Recognition of the Discoidin-1 F5/8 type C domain by a minibinder

A site made of a short stretch of strand and several loops poses a mixed chemical problem. Its backbone groups and many polar side chains need new hydrogen-bond partners when they lose water, while its scattered nonpolar groups need a close-fitting cover. Here the site lies on the F5/8 type C domain of Discoidin-1 subunit A from Dictyostelium discoideum, and its partner is a 64-residue minibinder. All structures and binding effects described here are computed, not measured.

Target sequence: STQGLVQLLANAQCHLRTSTNYNGVHTQFNSALNYKNNGTNTIDGSEAWCSSIVDTNQYIVAGCEVPRTFMCVALQGRGDADQWVTSYKIRYSLDNVSWFEYRNGAAVTGVTDRNTVVNHFFDTPIRARSIAIHPLTWNGHISLRCEFYTQ

Starting design: MIVYIEELDKGFLKVKNSKGEIYIVKIQSQGKLGIKYKEGDIEYVKFLPYKNNKYKEVLKEFIK

Predicted structure:
């Protein structure tokens, strides 16, 4: 359960960057957990971040000004299309120079539908300034909504 | 400090500070502001909560 934990993205504690965006209305503006547009993706954008390139070199990165203790990552699919990430790996960095792979790069199970949120509690809390989701497998396209929790 | 604000397509604002830095702001329902800005070639987005339609005060605190 994430009860008692603090959302890092929703509480403005970290910012987001992405490897690629499908276009200007498919960006990390739309990656907040449970984000809903107003019925069209041409004006309000997709109900997810969507990459422009579909391969295993894509990522979304949460970056924080000070080190944080990451307890959990929440993943969700795209709300307005059948697109979601089915597995991913986590990379993280304390100094933004040296990067490490959670579980030595082993895949973490993602989601299987548009809207169900799947929480992954890290084996040991991760102390980092930056933490990245790297999609490995997907349904339809690389599209996701996400959140990170701290104590 | 903010030197101008330009309304763009629905829900987007273009905001410029006195240093010439450009911010793209999306006012979202449920009390959220999305702010996009560049550092070099990288675009970052941060979500800022606001209350009671007082998003301009939040912008002034974030965009200096």
């Amino acid at each position: 359960s994430t009860q008692g934990l603090v959302q890092l993205l929703a509480n403005a504690q970290c910012h987001l960057r992405t490897s690629t965006n499908y276009n200007g209305v498919h960006t990390q503006f739309n990656s907040a957990l449970n984000y809903k547009n107003n019925g069209t993706n041409t004006i309000d954008g997709s109900e997810a971040w969507c990459s422009s390139i579909v391969d295993t070199n894509q990522y979304i990165v949460a970056g924080c000004e000070v080190p944080r203790t990451f307890m959990c990552v929440a993943l969700q699919g795209r709300g307005d299309a059948d697109q979601w990430v089915t597995s991913y790996k986590i990379r993280y960095s304390l100094d933004n120079v040296s990067w490490f792979e959670y579980r030595n790069g082993a895949a973490v199970t993602g989601v299987t539908d548009r809207n169900t949120v799947v929480n992954h509690f890290f084996d040991t809390p991760i102390r980092a300034r930056s933490i990245a989701i790297h999609p490995l497998t997907w349904n339809g396209h690389i599209s996701l909504r996400c959140e990170f929790y701290t104590q | 400090m903010i030197v101008y604000i330009e309304e763009l397509d629905k829900g987007f604002l273009k905001v410029k500070n006195s240093k010439g830095e450009i911010y793209i702001v999306k006012i979202q329902s449920q009390g959220k502001l999305g702010i996009k800005y560049k550092e070099g070639d990288i675009e970052y987005v941060k979500f800022l909560p606001y209350k009671n339609n007082k998003y301009k005060e939040v912008l002034k605190e974030f965009i200096k």

At the outset, the binder's fifth strand runs along target H15, L16 and R17, with a backbone hydrogen bond between binder V45 and target L16. Binder F12, K26, K36, V45 and F47 gather around F29, an aromatic residue in a target loop. Each mutant is made from, and compared with, the working design, meaning the best design so far.

Mutant 1. K26R, in the third strand, is predicted to leave binding about the same. Arginine, like lysine, lies against target F29 and hydrogen-bonds to N30 and the D44 backbone. It exchanges a bond to target Y35 for one to the F29 backbone. Binder S29 and Q30 also gain contacts, but with no net advantage, and lysine stays.

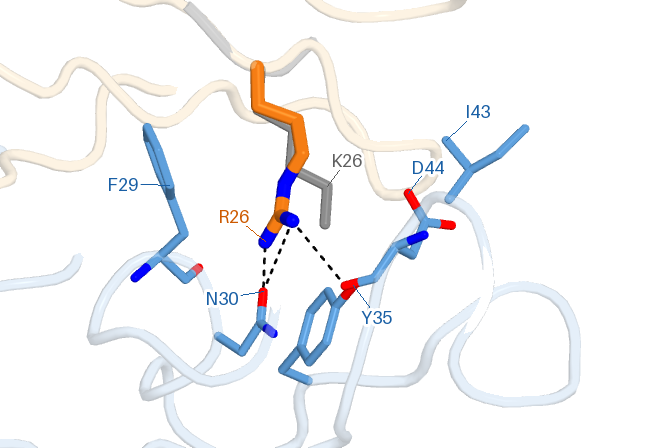
K26R is shown with the old side chain in gray, the new one in orange, and target F29, N30, Y35, I43 and D44 in blue. Dashes in these pictures mark polar contacts in a single prediction; the discussion ignores those that don't recur across predictions.

Mutant 2. K36W and V45F, in the fourth and fifth strands, are together predicted to weaken binding greatly. Both original side chains rest on target F29, and the valine also meets target Q28. The mutant cannot be placed reliably on the target. Two bulky rings may overcrowd this region, although their separate effects are unknown. Neither is kept.

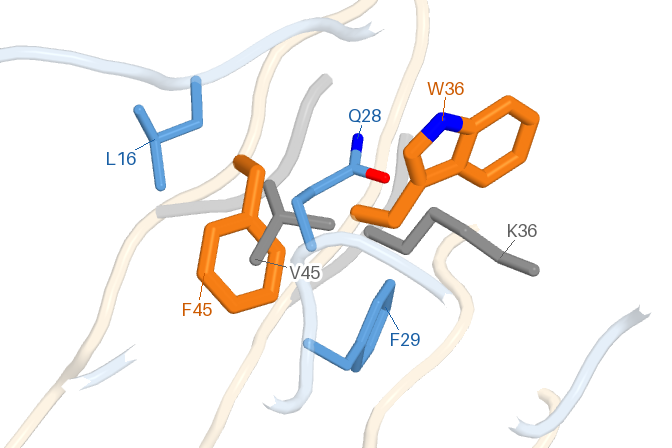
V45F and K36W are shown with target L16, Q28 and F29.

Mutant 3. With V45I alone, computed binding goes down sharply. Isoleucine adds only a methylene group, yet no dependable binding geometry emerges. Valine probably fits so closely against target Q28 and F29 that extra volume disturbs its backbone pairing with L16, which could apply to phenylalanine too. Valine is retained.

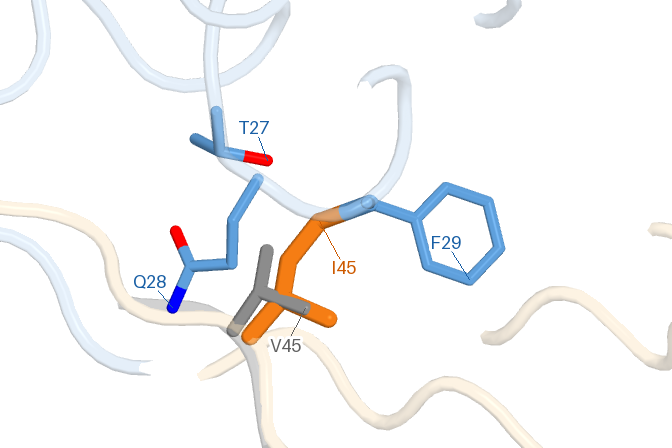
V45I is shown near target T27, Q28 and F29, with the old binder overlaid on the new pose.

Mutant 4. K46N, in the fifth strand, is computed to be strongly unfavorable. Lysine lies across target A12 and H15 and hydrogen-bonds to the A12 backbone. The mutant's placement is too uncertain to assign contacts, but short, polar asparagine plausibly lacks the packing surface of lysine's hydrocarbon chain. The substitution is dropped.

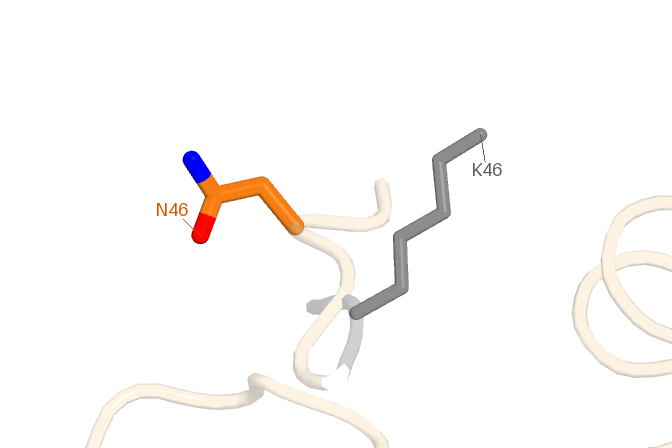
K46N is shown with the old binder overlaid on the new pose.

Mutant 5. F12L, in the second strand, is predicted to boost binding. Phenylalanine contacts target F29, whereas leucine settles against I43. Binder K26 also comes to rest on I43 and gives up its bond to the target D44 backbone. A smaller, branched side chain may fit this aliphatic patch better, while other residues still cover F29. F12L enters the working design.

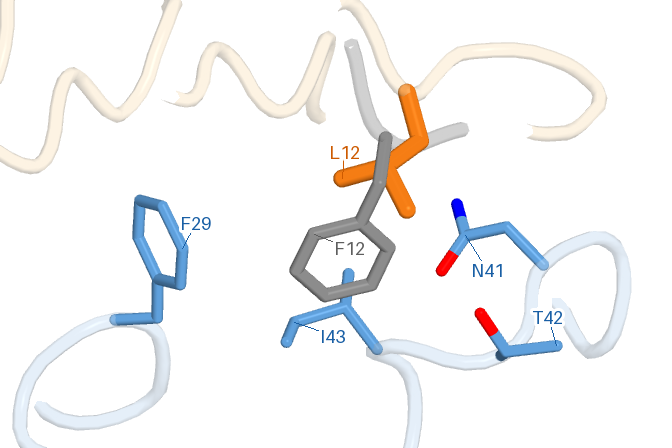
F12L is shown with target F29, N41, T42 and I43.

Mutant 6. K46Y is predicted to strengthen binding. In the working design, lysine now touches target A12, C14 and H15. Tyrosine covers the same residues without lysine's hydrogen bond to the A12 backbone, suggesting that a broad packing surface matters more here than that bond. Elsewhere, binder K32 reaches target A10, and binder Y37 loses its bond to H15. K46Y is carried forward.

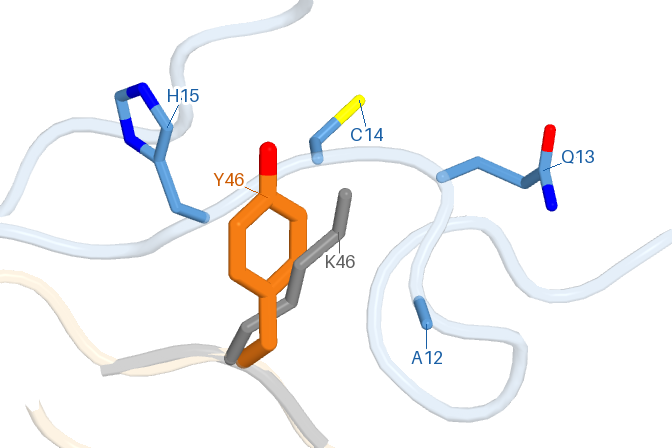
K46Y is shown with target A12, Q13, C14 and H15.

Mutant 7. Y4S, in the first strand, is computed to be roughly neutral. Neither residue makes a lasting contact with the target, which probably explains why losing the ring matters so little. Tyrosine remains.

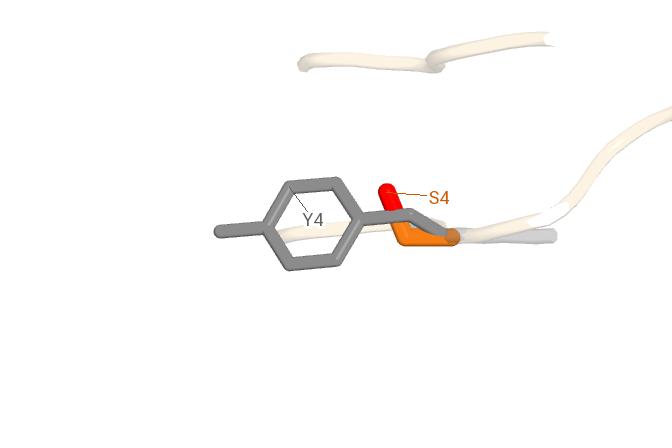
Y4S is shown in close-up.

Mutant 8. D9H and P49L, in the first and fifth strands, are predicted to diminish binding severely. The aspartate hydrogen-bonds to target T42, and the proline grazes target A10 and N11. The mutant has no trustworthy bound arrangement. Loss of the carboxylate, loss of proline's backbone restraint, or both could be responsible. The pair is discarded.

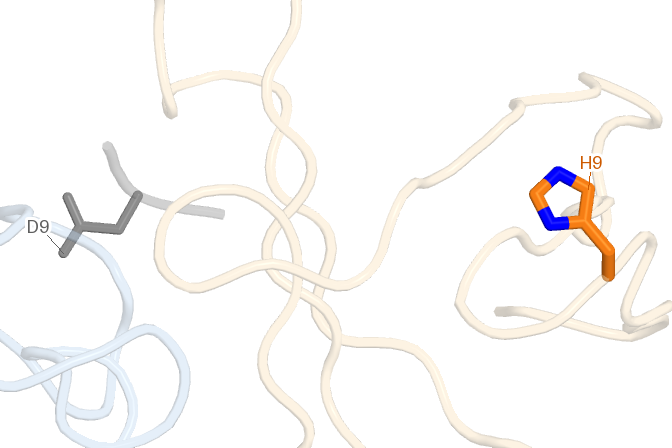
D9H is shown with the old binder overlaid on the new pose.

Mutant 9. With the loop substitution G11N and the reversal Y46K, computed binding goes down. Binder position 11 merely shifts a glancing contact from target N41 to N38. Lysine recovers its bond to the target A12 backbone but does not cover C14, and binder F47 loses its backbone pairing with A12. Given mutant 6, removal of the tyrosine is the likelier cause. Neither substitution is adopted from this mutant.

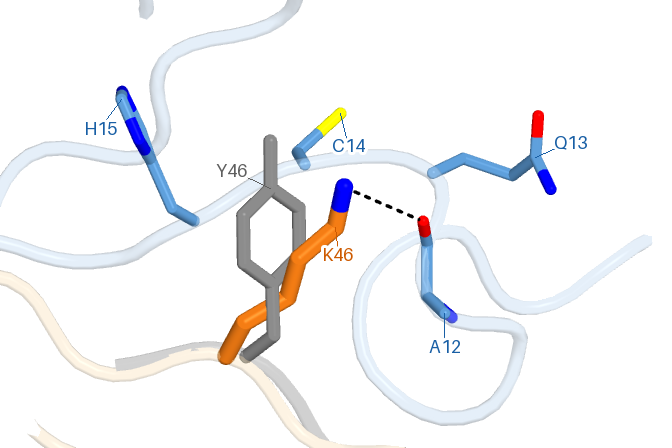
Y46K is shown with target A12, Q13, C14 and H15.

Mutant 10. G11N with K36M is computed to be slightly favorable. The asparagine has no persistent target contact, while methionine takes over lysine's place against target F29. An uncharged, flexible chain may suit that ring better, but the gain cannot be assigned to either substitution alone. Both join the working design.

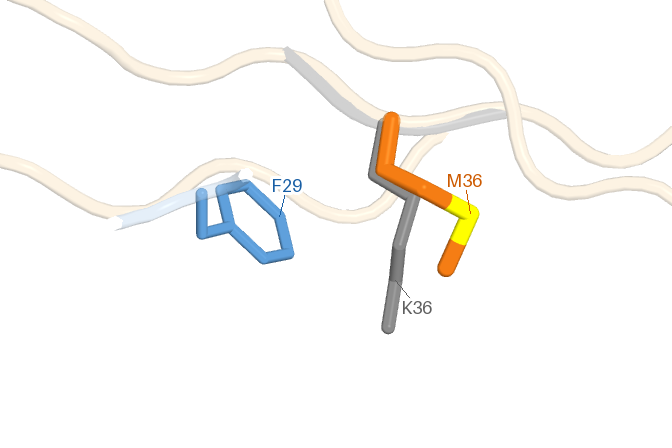
K36M is shown with target F29.

Mutant 11. S29K, in the third strand, leaves computed binding essentially unchanged. Serine hydrogen-bonds to the backbone of target K36, whereas lysine bonds to that of N37 and leans on N38. One way of holding this polar loop appears as good as the other, and serine stays.

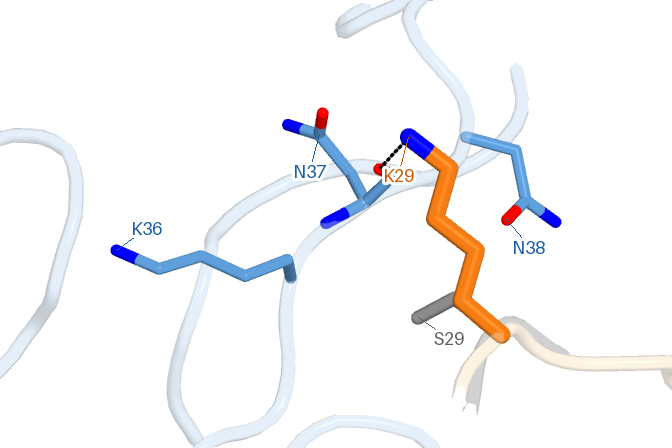
S29K is shown with target K36, N37 and N38.

Mutant 12. N52D, in a binder loop, has little predicted effect on binding. Neither the amide nor the carboxylate steadily engages the target. Contacts appear elsewhere, including one between binder F62 and target A12, without evident benefit. The working design is unchanged.

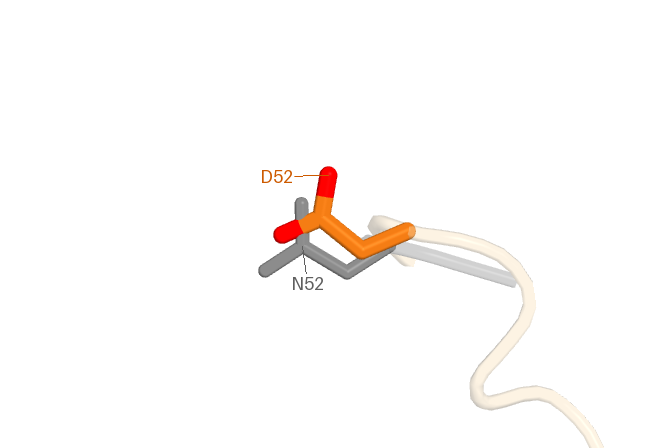
N52D is shown in close-up.

Mutant 13. I24V, in the third strand, is predicted to bind about as well as the working design. Both side chains only brush target F29, so the deleted methylene probably contributes little to the interface. Isoleucine is kept.

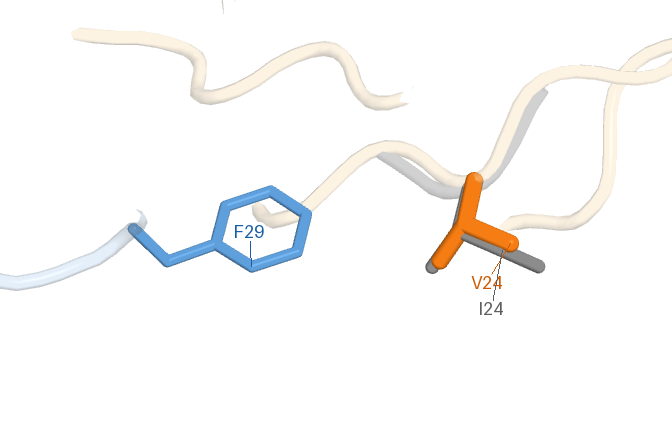
I24V is shown with target F29.

Mutant 14. G34V, in the fourth strand, is predicted to weaken binding. Valine presses on target F29, which glycine scarcely reaches, and binder K26 gains a salt bridge to target D44. However, binder Q28, S29 and Q30 lose their hydrogen bonds to the target backbone at F29, K36 and N34, respectively. The added bulk seems to buy nonpolar contact by displacing a polar network, and glycine remains.

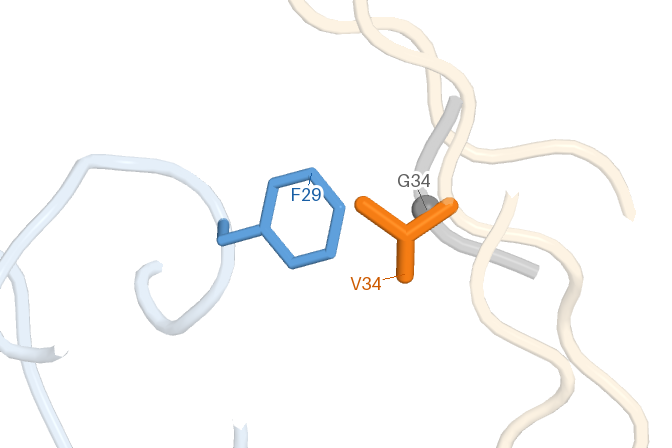
G34V is shown with target F29.

Mutant 15. Q28R and S29E, neighbors in the third strand, are together computed to be unfavorable. Arginine preserves glutamine's contacts with target F29 and Y35 and adds a bond to N30. Glutamate bonds to target N38 in place of serine's bond to the target K36 backbone, and binder Q30 releases the N34 backbone. Those backbone bonds may be worth more than their replacements, though neither substitution is tested alone. Both are set aside.

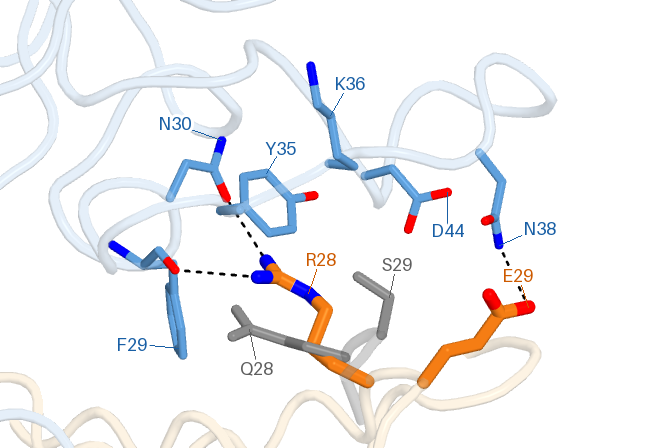
Q28R and S29E are shown with target F29, N30, Y35, K36, N38 and D44.

Mutant 16. With Q28F, computed binding holds about level. Phenylalanine lies against target F29 and Y35 but cannot make glutamine's hydrogen bond, and binder S29 and Q30 also lose their bonds to the target backbone. Aromatic packing may offset these losses. Glutamine is retained.

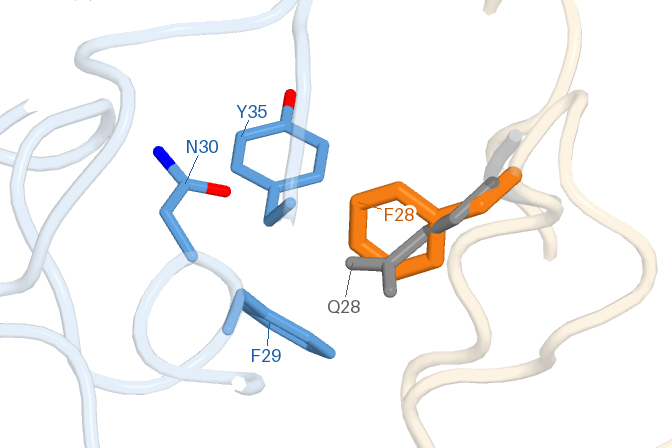
Q28F is shown with target F29, N30 and Y35.

Mutant 17. With D9E, computed binding goes up slightly. In the working design, aspartate only skims target I43. Glutamate rests against I43 and hydrogen-bonds to T42, presumably because its extra methylene supplies both reach and nonpolar surface. The substitution is kept.

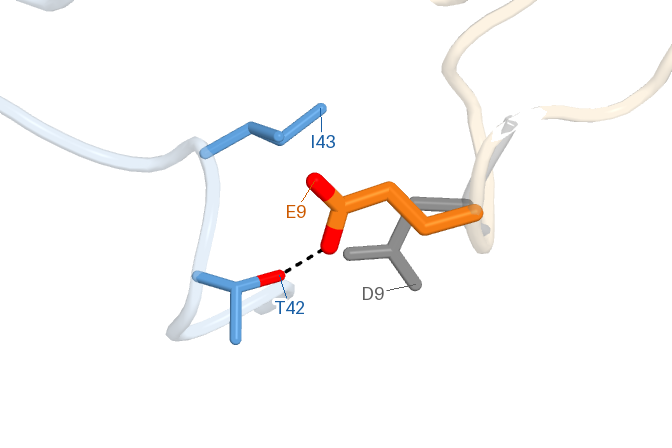
D9E is shown with target T42 and I43.

The best design overall is mutant 17, which carries D9E, G11N, F12L, K36M and K46Y. It is predicted to bind far better than the starting design, and its interface is modelled with confidence.

Final design: MIVYIEELEKNLLKVKNSKGEIYIVKIQSQGKLGIMYKEGDIEYVYFLPYKNNKYKEVLKEFIK

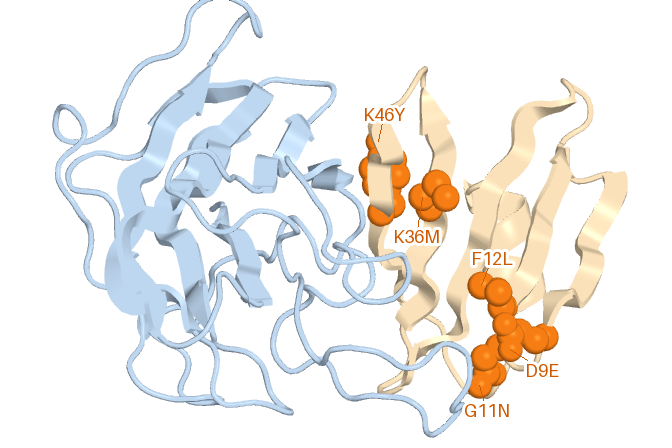
The final complex is shown with the target in pale blue, the binder in pale orange, and the side chains that differ from the start as orange spheres.

For this target, the predictions favor a binder whose fifth strand pairs with the target backbone, V45 with L16 and F47 with A12. Binder position 45 does best with compact valine, and position 46 with a broad side chain such as tyrosine over target A12, C14 and H15. Binder M36, V45, F47 and the long chain of K26 cover target F29. At target T42 and I43, the predictions favor leucine at binder position 12 and, more modestly, glutamate at 9.

They also favor keeping the hydrogen bonds from binder Q28, S29 and Q30 to the target's loop backbone, although phenylalanine at 28 or lysine at 29 is tolerated. The substitutions to avoid are those that add bulk at binder position 45 or 34, or put a short polar side chain at 46. The pairs D9H with P49L and Q28R with S29E are likewise predicted to weaken binding.